# Mutating a minibinder against endolysin

The target is endolysin: MTDPVCPAALAIVKEAEGLYLTAYRCPAGVPSVGWGHTAGVKMGQTISRAQAEAYLAADMAEAAAAVDRLVKVPITDNQRGALSSFVMNLGAGNLQESTLLRLLNQRDYAGAADQFGRWVYATVNGVKTELPGLVKRRAAERALFLTP

The starting binder is: GLDLEKLRRELERSKNRKEIRRVAREFLEEVLRRSENGEISEETARALEEFYDIYNEFLRRRGYDHRDFPYQIYFRRNEEGKLVVTIIIIDGDQ

Predicted complex (target, then binder):
Amino acid sequence: MTDPVCPAALAIVKEAEGLYLTAYRCPAGVPSVGWGHTAGVKMGQTISRAQAEAYLAADMAEAAAAVDRLVKVPITDNQRGALSSFVMNLGAGNLQESTLLRLLNQRDYAGAADQFGRWVYATVNGVKTELPGLVKRRAAERALFLTP
Amino acid sequence: GLDLEKLRRELERSKNRKEIRRVAREFLEEVLRRSENGEISEETARALEEFYDIYNEFLRRRGYDHRDFPYQIYFRRNEEGKLVVTIIIIDGDQ
Repeated sequence: MTDPVCPAALAIVKEAEGLYLTAYRCPAGVPSVGWGHTAGVKMGQTISRAQAEAYLAADMAEAAAAVDRLVKVPITDNQRGALSSFVMNLGAGNLQESTLLRLLNQRDYAGAADQFGRWVYATVNGVKTELPGLVKRRAAERALFLTP
Repeated sequence: GLDLEKLRRELERSKNRKEIRRVAREFLEEVLRRSENGEISEETARALEEFYDIYNEFLRRRGYDHRDFPYQIYFRRNEEGKLVVTIIIIDGDQ
């Protein structure tokens, strides 16, 4: 059983994700509810705020388990939370292949922190575009990562 | 036209995350090539809805998390009532 993800990381996810108490289809076509929860969700499903909180905690714990497997060096609860928020947004595969993870696993914590800011681009109708929402989220994750 | 059976076949042949991403990206890029500034036909919109079903079923069946394949497709109607699509693919560290 892994430790819970720190509250500051949950706050980052809540700020970046909208809260939906009735299931909707996200832009990837997946039934979703709460703060981006997808496992087992059926269209028409309605949940309470308390259930949304529970789903977020469980989803972040799953993201943190991936972080624990990929990171081979000591990290703080805040660093673990920041990386878990990153995984919630971009997937464990992107962390696994990242320069961020490579630098982190060489104990280059400052270099790893600087890598969050590189993950702000998407291809929008074929055009590489910096997304303000990603800029804001990556900055919050970097700040958390740097907080003792 | 957009070839959903080719999409299905190429996904089934895919062996890893990189190949799956390439197959999906190629289909979505073909949609964009057929568009004019994002304007698409009703037929293309239906093909994109089928893409969702095919792709997400495939990911679920193979045990992949859809978050590892971060694409987003948005539909809207412009002032003339034409369907417009925006396709967003969040790229890796390149």

All structures and binding changes here are computed predictions, not measurements.

## 1. p.Leu32Ser + p.Asn56Leu + p.Ile87Asn

Do these mutations reduce affinity relative to the parent, the starting binder?

Yes, predicted affinity falls sharply. In the parent, Leu32 rests against target Asn125, the backbone of binder Ile87 hydrogen-bonds to that same residue, and binder Asn56 bonds to the target's Ala28 backbone. Leucine cannot make that last bond, but the design has no reliable pose, so the cause is uncertain.

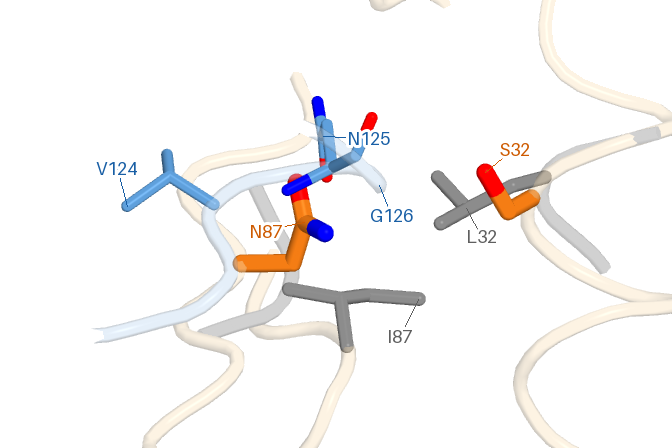
Binder p.Ile87Asn + p.Leu32Ser, overlaid on the parent's pose near target Asn125, with old side chains gray, new ones orange and target residues blue. Only one of the repeated predictions is pictured each time, with dashes for its possible hydrogen bonds; the text follows the consensus of the predictions, so the two can differ.

## 2. p.Asn56Met + p.Ile73Met + p.Asp91His

Does this combination strengthen binding?

No, modelled binding weakens. The parent's Asn56, Ile73 backbone and Asp91 hydrogen-bond to target Ala28, Pro27 and Thr123, respectively. Replacing the two polar side chains may cost their bonds, though the design cannot be placed confidently enough to tell.

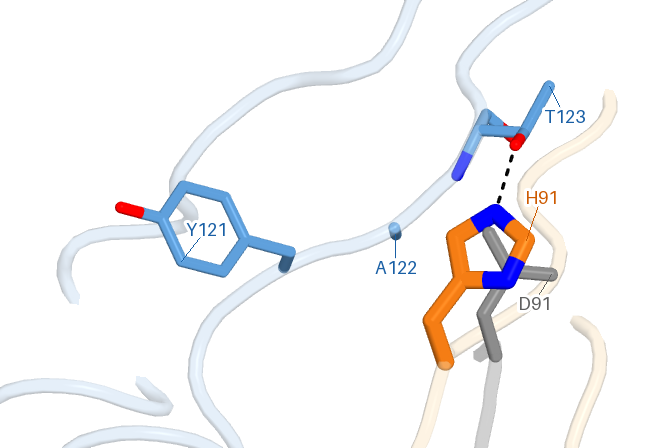
Binder p.Asp91His near target Tyr121, Ala122 and Thr123.

## 3. p.Arg17Tyr + p.Pro70Ser

This design and the parent bind about equally: true or false?

False; it is predicted to bind worse. Binder Arg17 touches target Gly93, hydrogen-bonds to Asn94 and forms a salt bridge with Glu97, whereas uncharged tyrosine only grazes them. Binder position 70 makes little contact either way, so the arginine is the likelier loss.

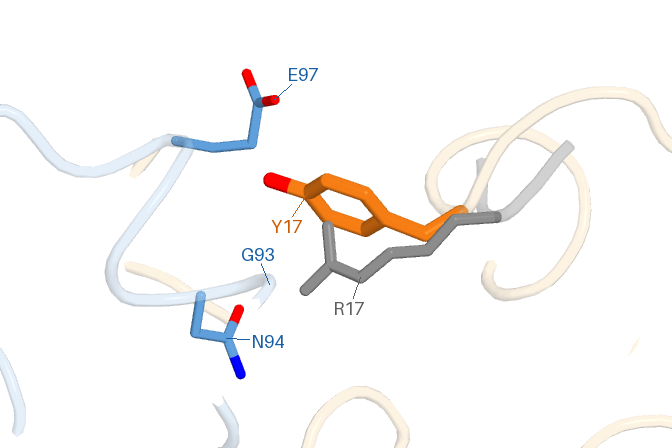
Binder p.Arg17Tyr near target Gly93, Asn94 and Glu97.

## 4. p.Arg21Ala + p.Gln72Lys + p.Gln94Asn

Do these mutations leave binding unchanged?

No, computed binding goes down. In the parent, Arg21 hydrogen-bonds to target Asn94, Gln72 lies against target Pro27, and Gln94 has no stable partner. The design yields no dependable pose to explain the drop.

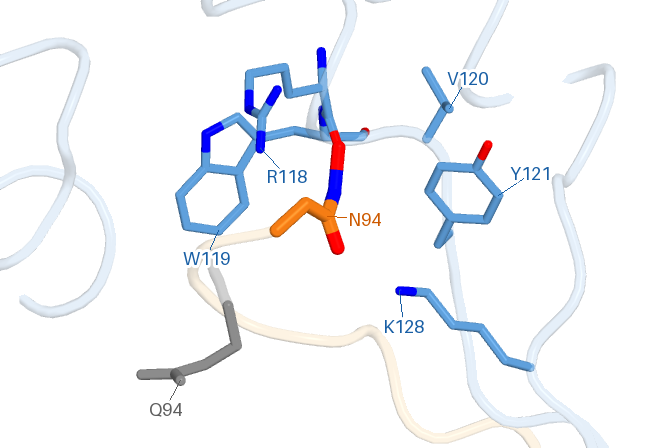
Binder p.Gln94Asn near target Arg118, Trp119 and Tyr121.

## 5. p.Arg17Lys + p.Gln72Tyr + p.Ile89Leu

Does this set lower affinity?

Yes, predicted affinity decreases. Binder Lys17 keeps the charge but only brushes target Gly93 and Glu97, and binder Arg21 loses its bond to target Asn94. These losses may outweigh binder Tyr72's added contact with target Ala28. Binder Leu89 preserves the backbone bond to target Thr123.

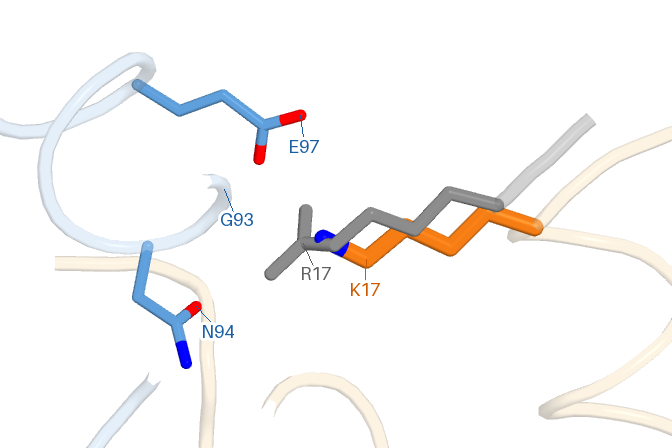
Binder p.Arg17Lys near target Gly93, Asn94 and Glu97.

## 6. p.Arg21Phe + p.Asp68Glu

Does this pair tighten binding?

No, modelled binding stays about the same. Like aspartate, binder Glu68 sits against target Gly91 and hydrogen-bonds to the backbone of Ala92 and Gly93. Binder Phe21 gives up the bond to target Asn94, suggesting that it is dispensable here. The parent is retained.

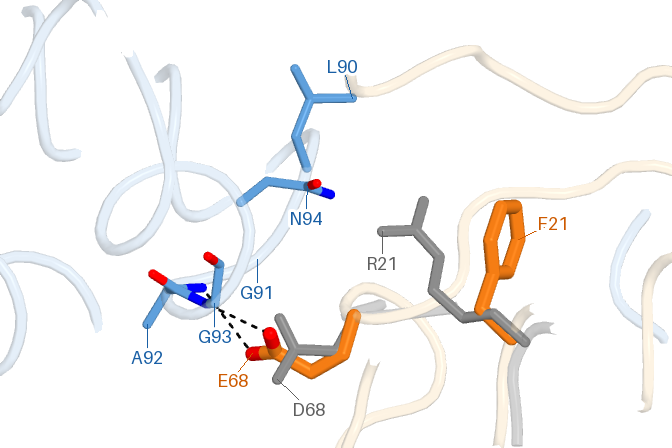
Binder p.Asp68Glu + p.Arg21Phe with target Leu90 through Asn94.

## 7. p.Arg17Thr + p.Leu32Asn + p.Asp91Thr

Is it true that this design binds about as well as the parent?

No, it is expected to bind worse. Threonine cannot reproduce binder Arg17's salt bridge to target Glu97. The other mutations put contacts with target Asn125 and Thr123 at risk, but without a trustworthy pose their fate is unknown.

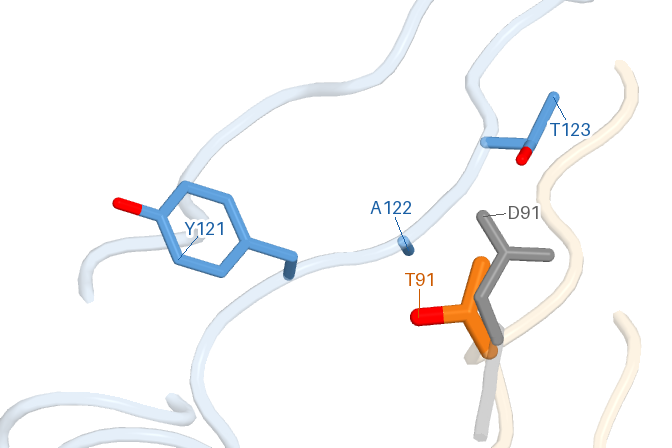
Binder p.Asp91Thr near target Tyr121, Ala122 and Thr123.

## 8. p.Ile20Val + p.Tyr52Lys + p.Tyr74Arg

Is binding unaffected by these mutations?

No, predicted binding rises, and this design becomes the parent. Binder Tyr52 covers target Pro27 through Gly29 and bonds to the Pro27 backbone; lysine keeps only the Ala28 contact. Binder Arg74 meets target Pro27 as tyrosine does, and binder position 20 has no steady contact either way. These sparser contacts do not explain the gain.

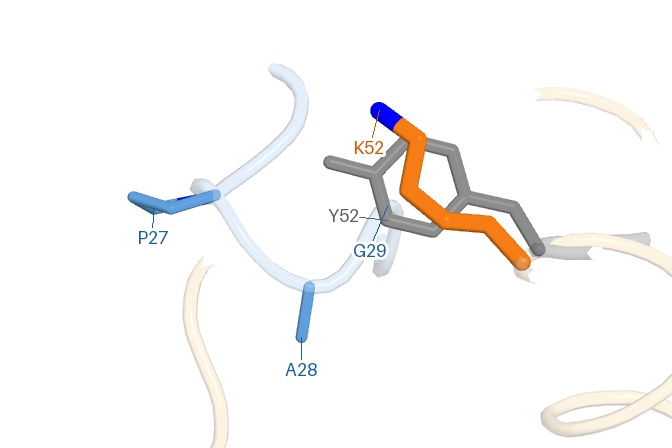
Binder p.Tyr52Lys near target Pro27, Ala28 and Gly29.

## 9. p.Ile73Leu + p.Arg74Lys + p.Asp93Ala

Do these mutations reduce the new parent's affinity?

Yes, computed affinity declines. Binder Leu73 keeps the backbone bond to target Pro27, but binder Lys74 scarcely reaches that proline. Looser packing there may be responsible, even though binder Ala93 settles against target Trp119, which the parent's aspartate only skims.

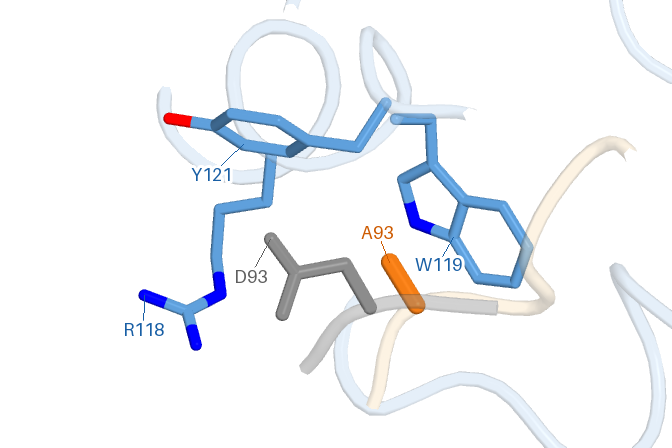
Binder p.Asp93Ala near target Arg118, Trp119 and Tyr121.

## 10. p.Val23Ala + p.Ala24Arg

Does this pair strengthen binding?

Yes, predicted binding strengthens greatly, and both mutations are carried forward. Neither position, in the binder's second helix, contacts the target consistently before or after. An effect on how the helix sits is possible, but the contacts offer no explanation.

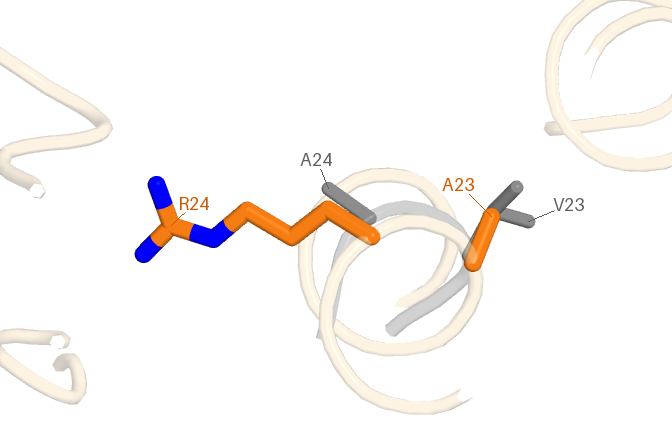
Binder p.Val23Ala + p.Ala24Arg, with no target residue close enough to draw.

## 11. p.Arg17Asn + p.Ile89Val

This design and its parent bind about equally: true or false?

True in the prediction, and the parent stays. Binder Asn17 loses the salt bridge to target Glu97, while binder Val89 keeps the backbone bond to target Thr123. A new bond from the binder's Gln94 backbone to target Arg118 may compensate. Arginine at binder position 17 thus appears replaceable in this setting.

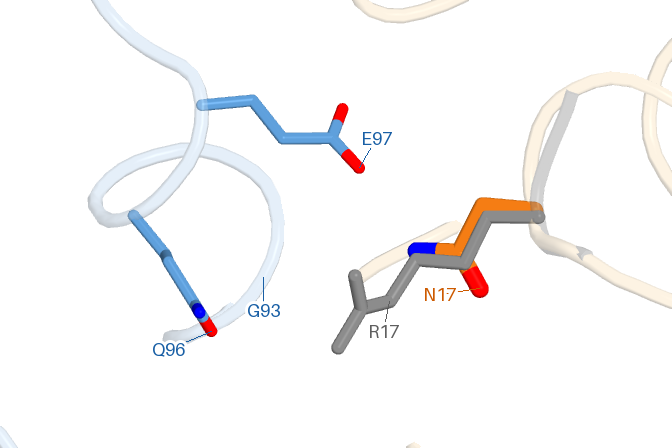
Binder p.Arg17Asn near target Gly93, Gln96 and Glu97.

## 12. p.Arg67Val + p.Asp68His

Do these loop mutations leave binding unchanged?

No, modelled binding drops steeply. Binder Asp68 hydrogen-bonds to target Gly93 and Asn94 near the start of a helix, where exposed backbone amides typically welcome small oxygen-bearing side chains. Histidine keeps only a contact with target Gly91, and binder His66 loses its bond to target Thr38. Binder position 67 makes glancing contacts either way, so suspicion falls on His68.

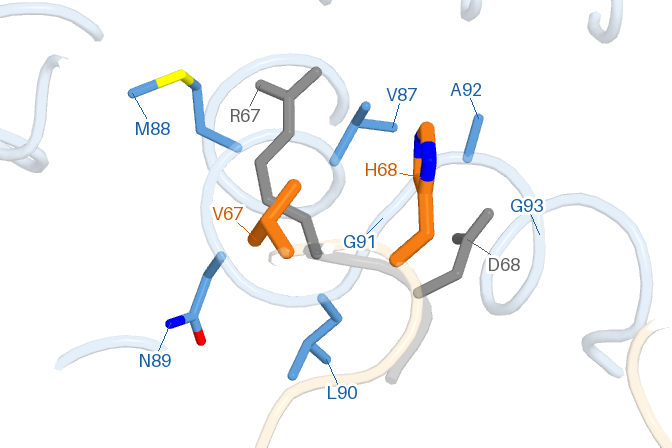
Binder p.Asp68His + p.Arg67Val near target Val87 through Gly93.

## 13. p.Arg67Val + p.Ile90Leu

Does this combination improve binding?

No, predicted binding holds about level, and neither mutation is kept. Binder Val67 now nestles against target Asn89, Leu90 and Gly91, while binder Leu90 reaches target Leu134 as well as Ala122. Tolerance of valine here further implicates the histidine in design 12.

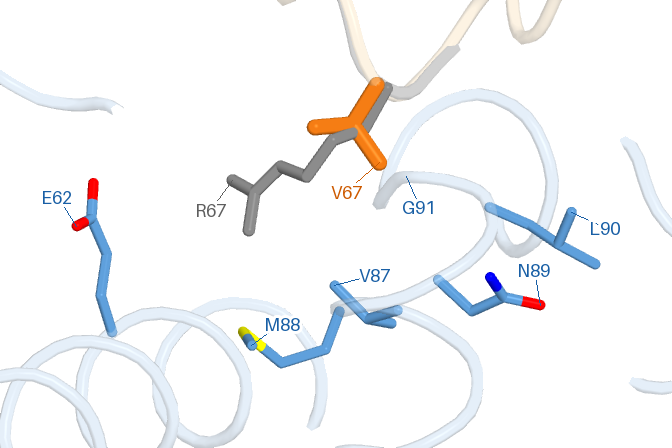
Binder p.Arg67Val near target Glu62 and Val87 through Gly91.

## 14. p.Arg67Asp + p.Asp68Trp + p.Gln72Thr

Is this design about equal to the parent in binding?

No, its computed binding is far worse. Binder Trp68 contacts target Ala92 and Gly93 but lacks aspartate's bonds to Asn94. Binder Phe69 gains contacts with target Gly93, Asn94 and Glu97 as binder Arg17 loses its hold there, suggesting that the bulky ring rearranges the loop. Binder Asp67, which reverses a charge, may contribute; binder Thr72 still meets target Pro27.

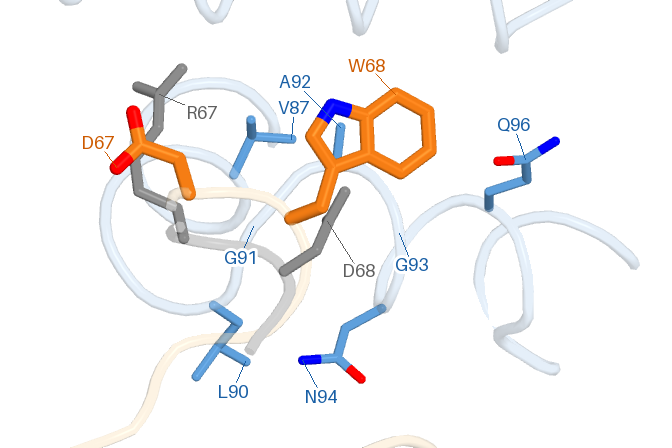
Binder p.Asp68Trp + p.Arg67Asp near target Leu90 through Asn94.

## 15. p.Ser14Ala + p.Tyr55Leu + p.Asp68Ser

Does binding stay the same with these mutations?

No, predicted binding goes up, making this the parent. Binder Ser68 keeps hydrogen bonds to target Gly93 and Asn94. Binder Arg67 gains bonds to the backbone of target Gly36 and Met88, and binder Gln94 gains one to target Arg118. The smaller serine may let the loop seat more closely, although binder positions 14 and 55, without steady contacts, could help indirectly.

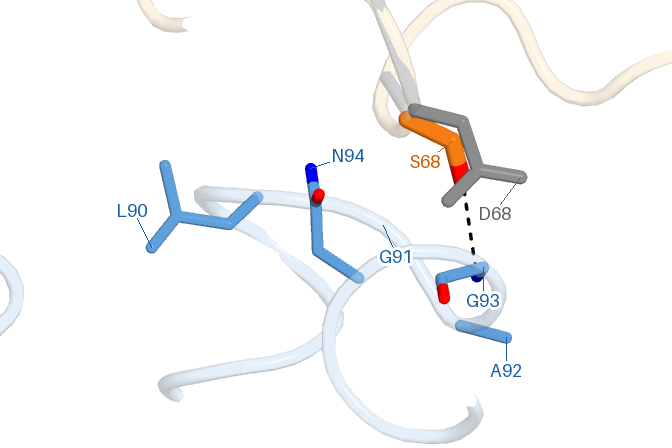
Binder p.Asp68Ser near target Leu90 through Asn94.

## 16. p.Leu32Gln + p.Arg67Leu + p.Ile89Met

Does this set reduce affinity?

Yes, modelled affinity falls a long way. Binder Leu67 loses arginine's bonds to target Gly36, Met88 and Gly91, and other bonds to target Thr38, Asn94 and Gln96 vanish too. Binder Gln32 and Met89 keep their partners, target Asn125 and Thr123. Binder Arg67 plausibly matters more now than in design 13, whose parent hardly engages it.

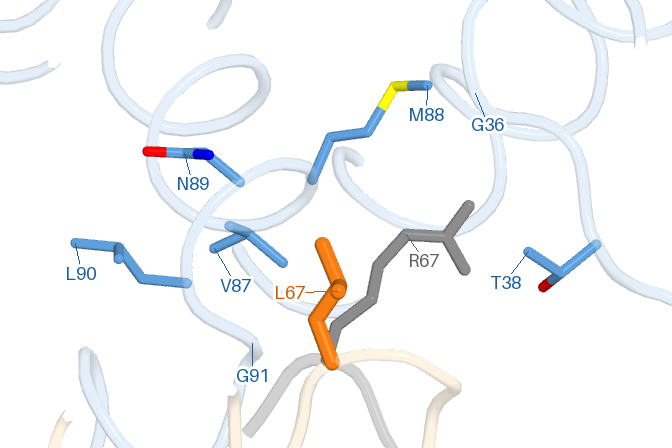
Binder p.Arg67Leu near target Gly36, Thr38, Met88 and Gly91.

## What the predictions favor

Design 15 is the best overall, combining its mutations with those of designs 8 and 10, and is predicted to bind far better than the start: GLDLEKLRRELERAKNRKEVRRARREFLEEVLRRSENGEISEETARALEEFKDILNEFLRRRGYDHRSFPYQIRFRRNEEGKLVVTIIIIDGDQ

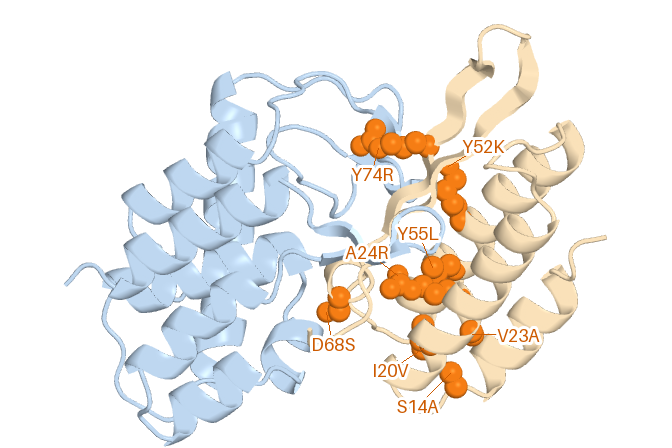
The final complex, with the target pale blue, the binder pale orange and side chains that differ from the start as orange spheres.

The predictions favor a binder loop fitted against target Met88 through Asn94. Binder position 68 suits serine or an acidic residue that can accept hydrogen bonds from the target backbone. Beside serine, binder Arg67 donates bonds to that backbone, while binder His66 holds target Val30 and Thr38. Binder Arg17 and Arg21 pair with target Glu97, although each is replaced once without a net predicted cost.

Two binder strands attach largely through backbone bonds: Ile73 to target Pro27, and Ile87 and Ile89 to target Asn125 and Thr123. The Thr123 bond survives several hydrophobic substitutions. Binder Lys52 and Arg74 are favored near target Pro27 and Ala28, and binder Ala23 and Arg24 away from the interface, each as part of a group of mutations.

The clearest thing to avoid is a bulky ring at binder position 68, followed by removing Arg67 once it is engaged. Every design replacing binder Leu32, Asn56, Gln72, Ile73 or Asp91 also has weaker predicted binding, so keeping them is prudent, although none is tested alone.